Nanobody substitutions against a DUF6968 protein

The target is a DUF6968 domain-containing protein from Pseudonocardiaceae: MDEHFPTEVVASRKLVGPNGPITVSIGRPRPFDETDPEGDHHCPVRIEGLEEDPVDLSVAGVDSLQALILALGAIGDRVGSARQDLSFLGRPELGLLASQRVSPESTVLSVRMSTA

The starting nanobody is: QVQLVESGGGPVEAGGSLRLSCAASGRFHISESFAWFRQAPGKEREFLSVLAWNTGRTSIADSVKGRFTMSRDPAKITVYLQMNGLKPEDTAVYYCAAIIGYLIRKSGSPKYYDDWGQGTQVTVSS

A model of the two together, with the target as the first chain:
């Protein structure tokens, strides 16, 4: 059927959209080659409710930390690309990372969060 | 939102080689993956290869493994498909496609790719 998201969810967030609830989920990073635990990794991502079908994909990184960080960025970028009026806890600030390329080899990931 | 422009197609004799280019522009996400597909007349789009931009990891379809390779040039924001040992059955329109993220099991399914180029014709004569 689709790129199946593993059952082990590391973190998730529920958003409210114009067509109902949206759930973003991130799974545990795993090596691409399970026999090489020090090799490159992928971090699974699932987004439900944003599009007609769930989005299941992974994000590659040179190690588990990079894969995880970049997966958080991909969630934010994918949600932002849909250009829907979304909210989190009644506010338009979704608390998701946004990426910005600052040079051919450098990207900034940023988030604005309520701390009150 | 990424714009994709393929080039490098054309006529080639059987046994020959071509390198296709796909230049990417517009809004470019760090986690983008790029794929090559082809479509022969009367057939569905066939997956050839995918590359994860941020790591350079590639996967090649079994049908062309050993003849085709995918690569990138970060300075030009361009991916390539090197095609060697071309056969008349490789005649098709070749497409570049892009998605945020990487599809482990579903890279071969065109419906998951958000952005597509217009295609470049490759014609292999016998």
């Amino acid at each position: 059927m689709d790129e199946h998201f593993p059952t082990e969810v590391v973190a998730s967030r529920k958003l409210v959209g114009p067509n109902g609830p949206i759930t973003v989920s991130i799974g545990r990073p795993r090596p691409f080659d399970e026999t090489d635990p020090e090799g490159d990794h992928h971090c699974p991502v699932r987004i439900e409710g944003l599009e007609e079908d769930p989005v299941d994909l992974s994000v590659a990184g040179v190690d588990s930390l990079q894969a995880l960080i970049l997966a958080l960025g991909a969630i934010g970028d994918r949600v932002g690309s849909a250009r829907q009026d979304l909210s989190f806890l009644g506010r338009p600030e979704l608390g998701l990372l946004a990426s910005q390329r600052v040079s051919p080899e450098s990207t900034v990931l940023s988030v604005r969060m309520s701390t009150a | 939102q990424v714009q994709l422009v393929e080039s490098g197609g054309g006529p080639v004799e059987a046994g020959g080689s071509l390198r296709l280019s796909c230049a990417a522009s517009g809004r470019f996400h760090i986690s983008e993956s790029f794929a090559w597909f082809r479509q022969a007349p009367g057939k569905e789009r066939e997956f050839l290869s995918v590359l994860a931009w941020n790591t350079g990891r590639t996967s090649i379809a079994d049908s062309v493994k050993g003849r085709f390779t995918m690569s990138r040039d970060p300075a030009k924001i361009t991916v390539y498909l090197q095609m060697n040992g071309l056969k008349p059955e490789d005649t098709a329109v070749y497409y570049c496609a892009a998605i945020i993220g990487y599809l482990i099991r579903k890279s071969g399914s065109p419906k998951y790719y958000d952005d597509w180029g217009q295609g470049t014709q490759v014609t292999v004569s016998s």

Numbering is sequential along each chain, not by an antibody scheme. The site spans the target's D56 to G61 strand, nearby F32, D40 and H42, a helix bearing A74, D77 and R78, the acidic N-terminus, and residues S99 to T107. All structures and changes in binding come from computation, not experiment. Each mutant is made from, and compared with, the current lead, initially the starting nanobody.

The first mutant combines R27I and R57L. Binder R27 in CDR1 grazes target S99, while R57 in CDR2 rests against target F32 and forms a salt bridge with D40. Predicted affinity decreases. The isoleucine finds no steady contact, and the leucine keeps F32 but cannot pair with D40, a likely cost.

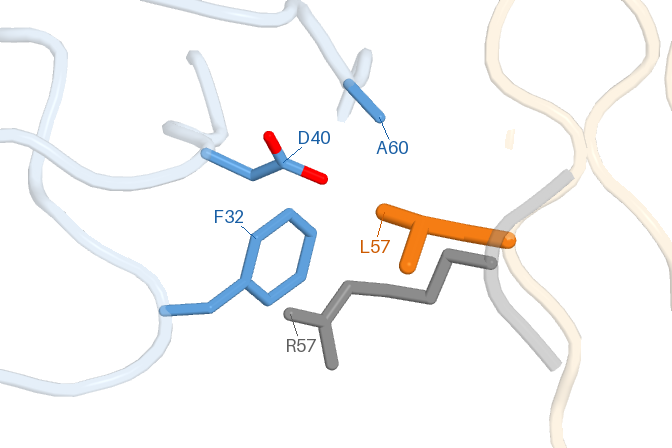
R57L is shown with the old side chain gray, the new one orange, and target F32, D40 and A60 blue. These views use one predicted model apiece and draw its polar contacts as dashes; the text follows the consensus of the predictions, so the two can differ.

A52N and R57M change an alanine that brushes target A60 and the arginine paired with target D40. The mutant scores far below the current lead. It cannot be placed reliably on the target, so contacts offer no explanation, though methionine cannot form the salt bridge.

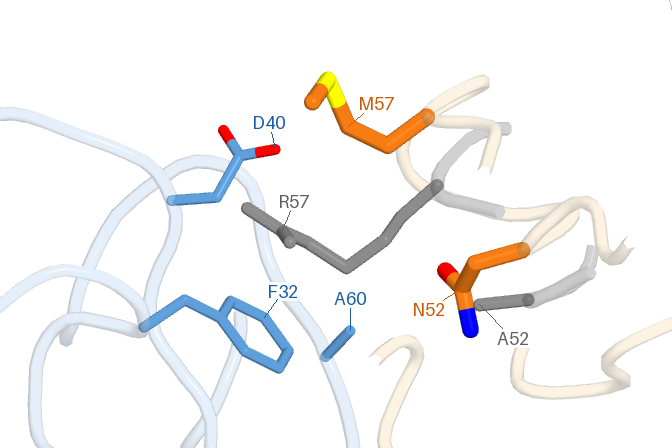
R57M and A52N appear with target F32, D40 and A60.

I100L alters a CDR3 residue lying against A74, D77 and R78 of the target helix. The predicted gain is large, and this becomes the current lead. Leucine keeps A74 and R78, while binder F28 gains a backbone hydrogen bond to target R101 and binder I30 reaches target E105 and S106. Moving the side-chain branch outward may let CDR1 seat better.

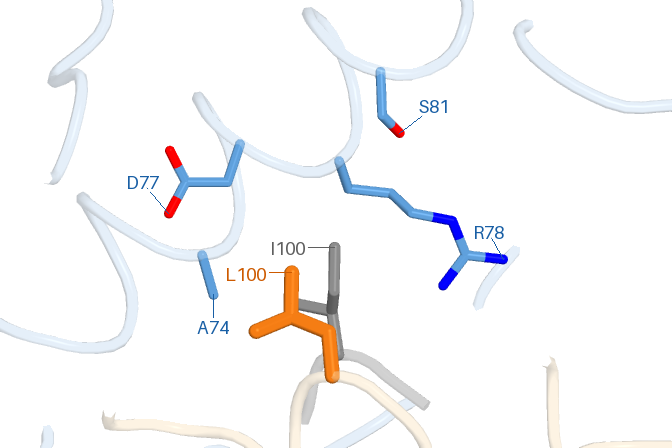
I100L faces target A74, D77, R78 and S81.

T55V, I99R and Y102F come together. Binder T55 touches target A60, G61 and V62, and binder I99 has no steady partner. In CDR3, Y102 touches target F32 and pairs backbones with S58. Predicted affinity increases, and all three carry forward. Valine keeps threonine's largely nonpolar neighbors, and arginine hydrogen-bonds to the backbone of target D56. Phenylalanine adds target H42, S58, V59 and A60 to the ring's packing, perhaps fitting more closely without the hydroxyl. The credit cannot be divided among them.

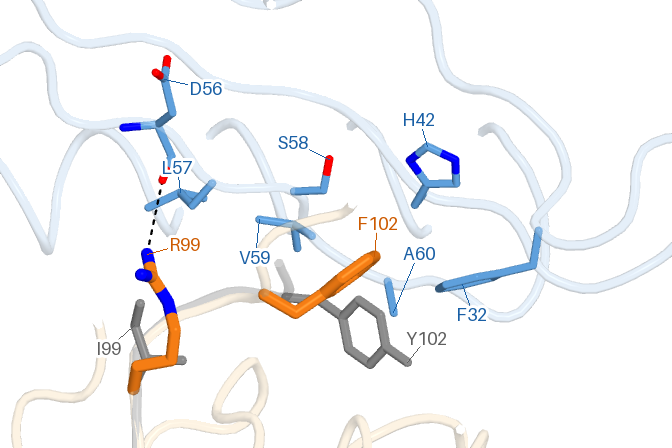
Y102F and I99R are drawn with target F32, H42 and D56 through A60.

R57N and R105N replace the partner of target D40 and a CDR3 arginine with a backbone hydrogen bond to target E3. The pair is predicted to be harmful. Binder N57 keeps only target F32, and N105 just grazes target H4. Removing positive charge near acidic residues probably hurts.

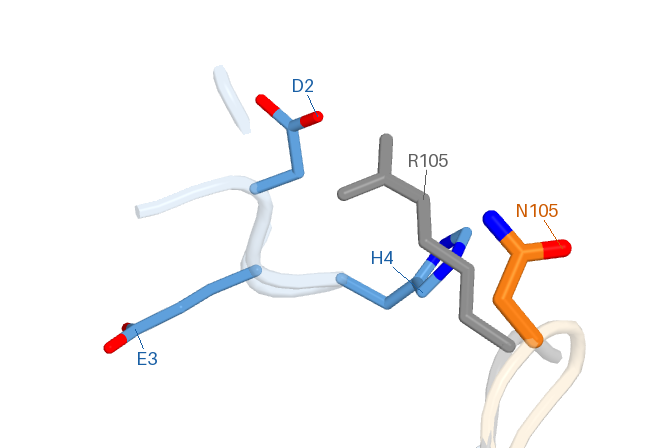
R105N appears beside target D2, E3 and H4.

The next mutant carries S31T, K106S and Y112K. Binder S31 skims target V59 and L70, K106 lies against target D2 and E3, and Y112 has no lasting contact. Predicted affinity is about unchanged, and the current lead stays. Threonine packs more firmly on the same neighbors, serine hydrogen-bonds to E3, and the new lysine stays free. Reduced packing by binder F102 may offset the additions.

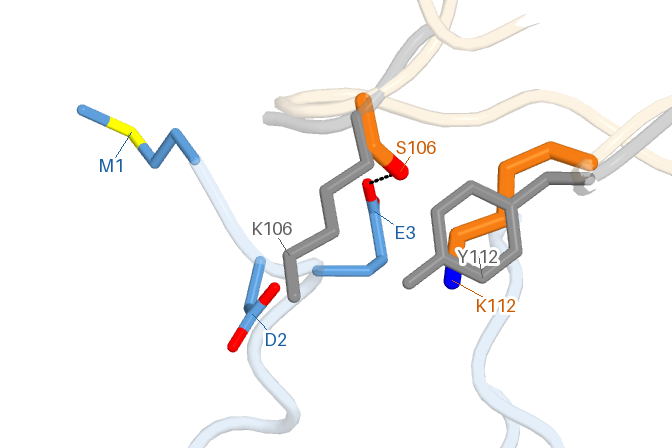
K106S and Y112K are shown with target M1, D2 and E3.

S107P changes a CDR3 serine with no steady target contact. It is predicted to weaken binding. Proline finds no partner either, but binder I30 loses packing with target R101, as does binder R57 with target D40. A stiffer loop may be acting indirectly.

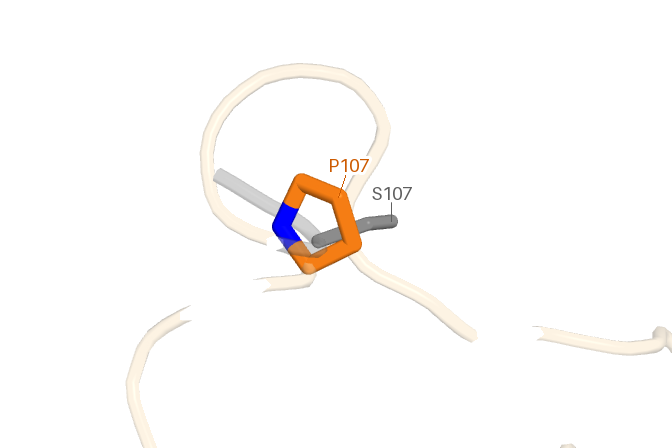
S107P is shown with no target residue close enough to draw.

I30Q and R57H replace the CDR1 isoleucine nestled against target R101 and E105 through T107, and the arginine at target D40. A large predicted loss follows. Glutamine only brushes that segment, histidine lacks the salt bridge, and binder W53, R72 and P74 lose contacts with target P104 or E105. Either substitution could be responsible.

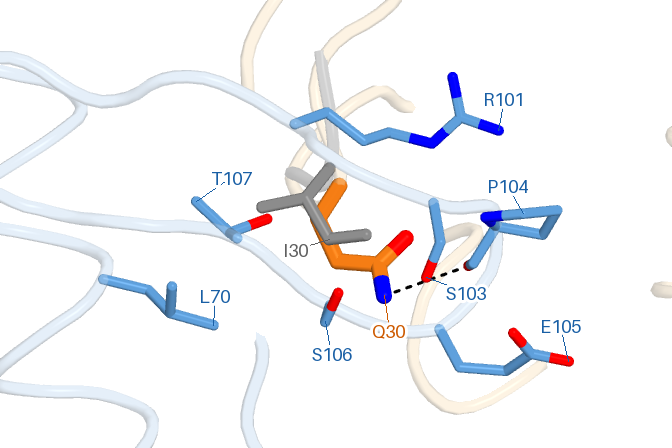
I30Q is drawn with target L70, R101 and S103 through T107.

K106T replaces the CDR3 lysine beside target D2 and E3. It is predicted to be harmless, but is not carried forward. Threonine keeps both neighbors and hydrogen-bonds to E3, as serine does, suggesting that a small hydroxyl group can stand in for the charge.

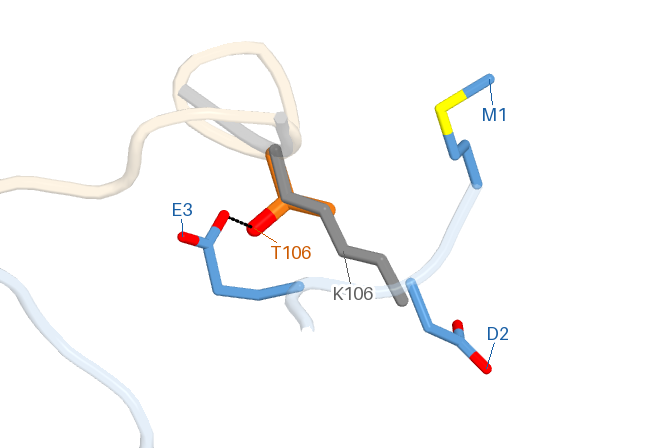
K106T appears with target M1, D2 and E3.

F28I and L100E change the ring resting on target R101 and the leucine on target A74 and R78. This mutant scores below the current lead. Isoleucine retains only the backbone bond to R101. Glutamate touches target L57 and forms a salt bridge with R78, but leaves A74, and binder H29 loses its hydrogen bonds to target D77 and S99. The new charge pair apparently cannot repay those losses.

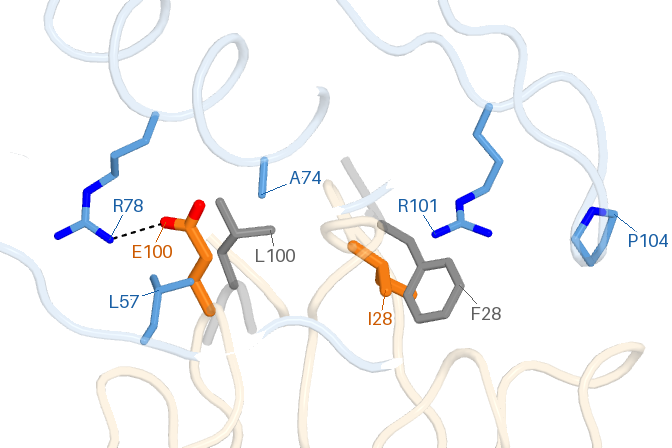
L100E and F28I are shown with target L57, A74, R78, R101 and P104.

F28Y, R99I and I104S alter residues that engage target R101, the D56 backbone, and E3 and H42, respectively. Predicted affinity decreases sharply. Each replacement makes only glancing contact, and the nanobody shifts. Lost CDR3 hydrogen bonds and packing may contribute, though no substitution is isolated.

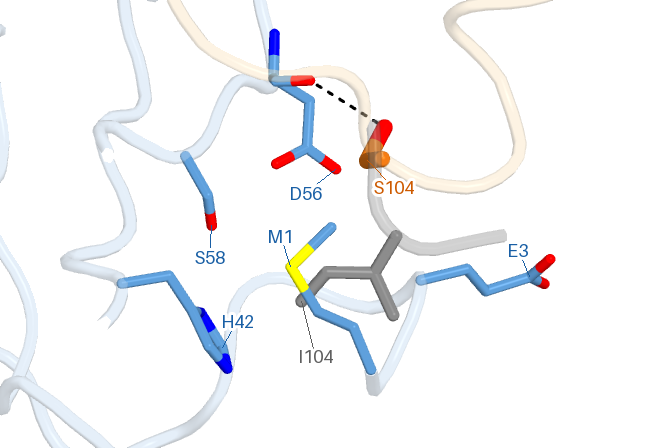
I104S is drawn with target M1, E3, H42, D56 and S58.

G26H and F102L change a CDR1 glycine grazing target R101 and the ring set among target F32, H42 and S58 through A60. The result is a predicted loss. Histidine still only grazes R101. Leucine keeps F32 and the S58 backbone bond and reaches target M1, but loses the other packing as the nanobody shifts. It probably fills this space less well than a ring.

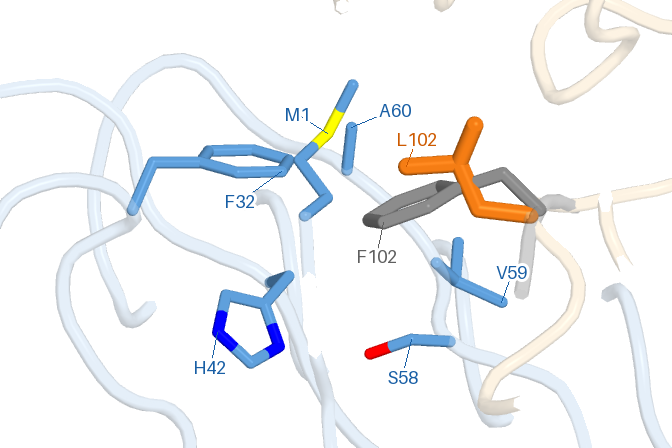
F102L appears with target M1, F32, H42 and S58 through A60.

R105P, K106R and Y112D all fall in CDR3. Binder R105 makes a backbone hydrogen bond to target E3, binder K106 rests on target D2 and E3, and binder Y112 has no lasting partner. Predicted affinity decreases steeply. None of the new residues holds a steady contact with the target. Proline restricts the backbone and lacks an amide hydrogen, which may pull the loop off the target's N-terminus, but its effect cannot be separated from those of the other substitutions.

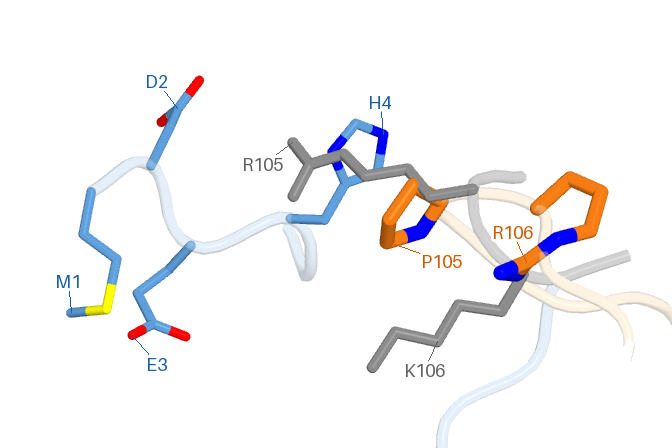
R105P and K106R are drawn with target M1, D2, E3 and H4.

S109D puts an acid at a CDR3 position without a steady target partner. It scores about level with the current lead, which is retained. Aspartate also stays clear of the target, which likely explains the tolerance.

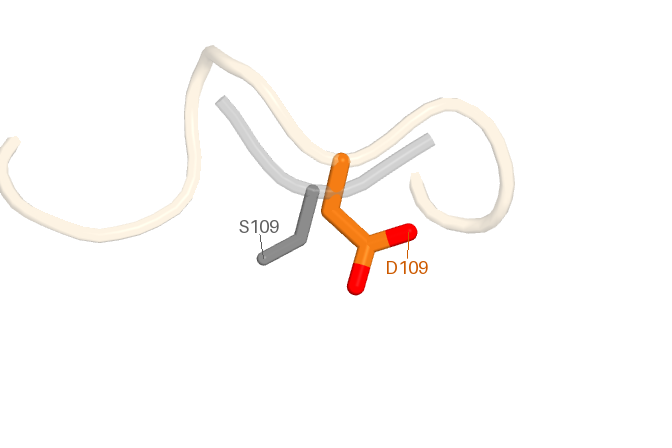
S109D is shown with no target residue within drawing range.

F102K exchanges the ring between target F32, H42 and the strand for a flexible, charged chain. It is predicted to weaken binding greatly. Lysine merely skims target S58, the backbone pairing disappears, and binder I30 loses packing too. This single substitution suggests that the site needs nonpolar bulk.

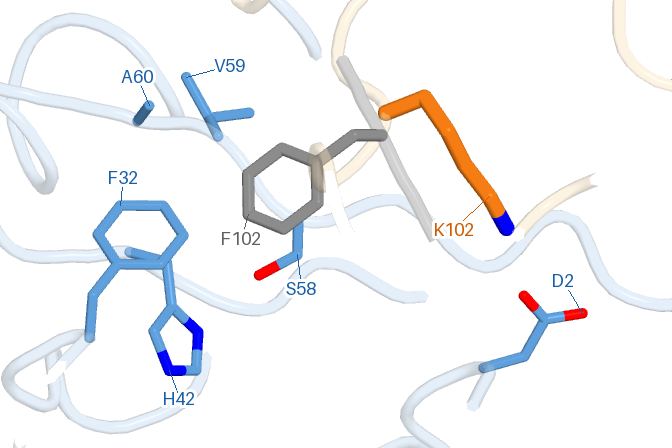
F102K is drawn with target D2, F32, H42 and S58 through A60.

L100N and G101L replace the leucine on target A74 and R78 and the adjoining glycine, which brushes target S58. Together they are predicted to be very harmful. Asparagine leaves the helix, the new leucine meets target L57, and the nanobody shifts, separating its H29 from target D77. Lost nonpolar packing and crowding at the former glycine are both plausible causes.

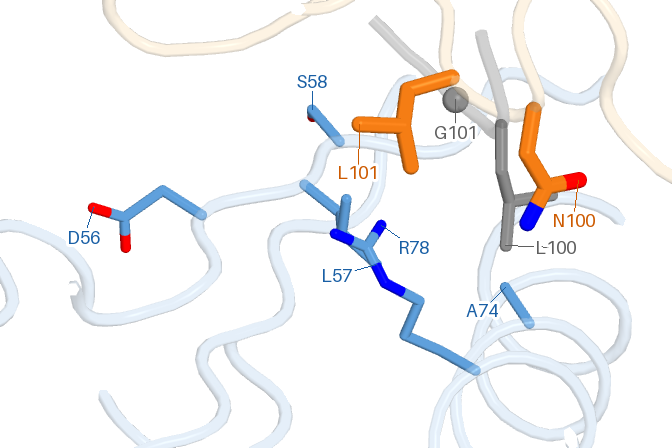
L100N and G101L appear with target D56, L57, S58, A74 and R78.

E32Y and A52I change a CDR1 glutamate lacking steady target contact and the CDR2 alanine near target A60. They are predicted to strengthen binding, and both are kept. Isoleucine reaches target F32 and binder V55 gains target D40, although some contacts with target R101 and E105 go. Added nonpolar packing may help. Tyrosine has no steady partner, so contacts do not explain any share it has.

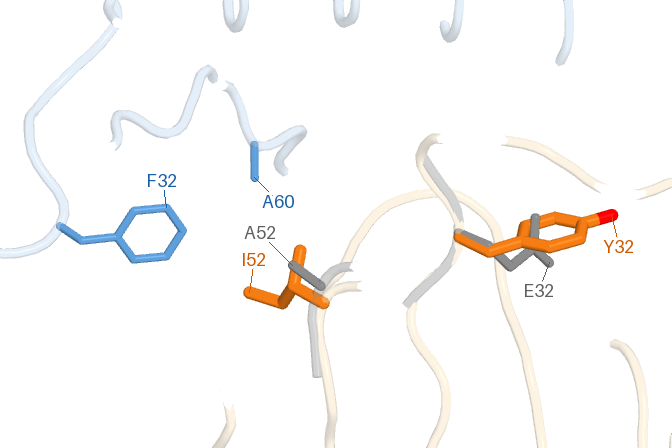
A52I and E32Y are shown with target F32 and A60.

The best design carries E32Y, A52I, T55V, I99R, I100L and Y102F, and scores far above the start in predicted binding, with a confidently modelled interface: QVQLVESGGGPVEAGGSLRLSCAASGRFHISYSFAWFRQAPGKEREFLSVLIWNVGRTSIADSVKGRFTMSRDPAKITVYLQMNGLKPEDTAVYYCAARLGFLIRKSGSPKYYDDWGQGTQVTVSS

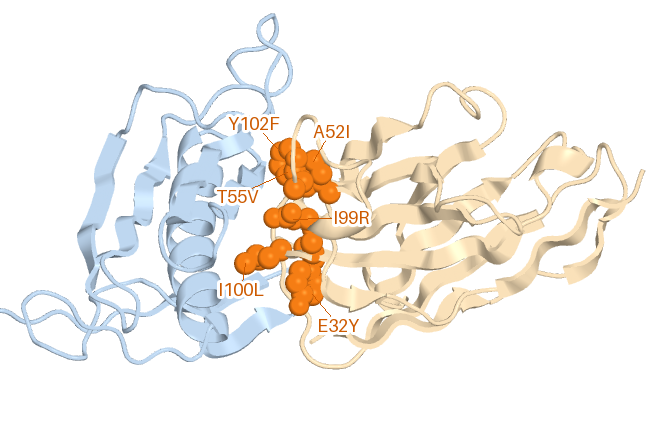
The final complex has the target pale blue, the binder pale orange, and side chains that differ from the start as orange spheres.

The predictions most clearly favor leucine at binder position 100, against target A74 and R78, and phenylalanine at 102, filling the space beside target F32 and H42 while its backbone pairs with the strand. Combined substitutions give less direct support for nonpolar side chains at binder positions 30, 52, 55 and 104, arginine at 57 for target D40, and arginine at 99 for the target D56 backbone. The favored design also keeps binder H29 on target D77, and backbone hydrogen bonds from binder I104 and R105 to target E3. Binder positions 106 and 109 tolerate some polar replacements. The predictions disfavor lysine at binder position 102 and proline at 107 and, less certainly, proline at 105, bulk at 101, polar residues at 30, 52, 100 or 104, and giving up the salt bridge at 57.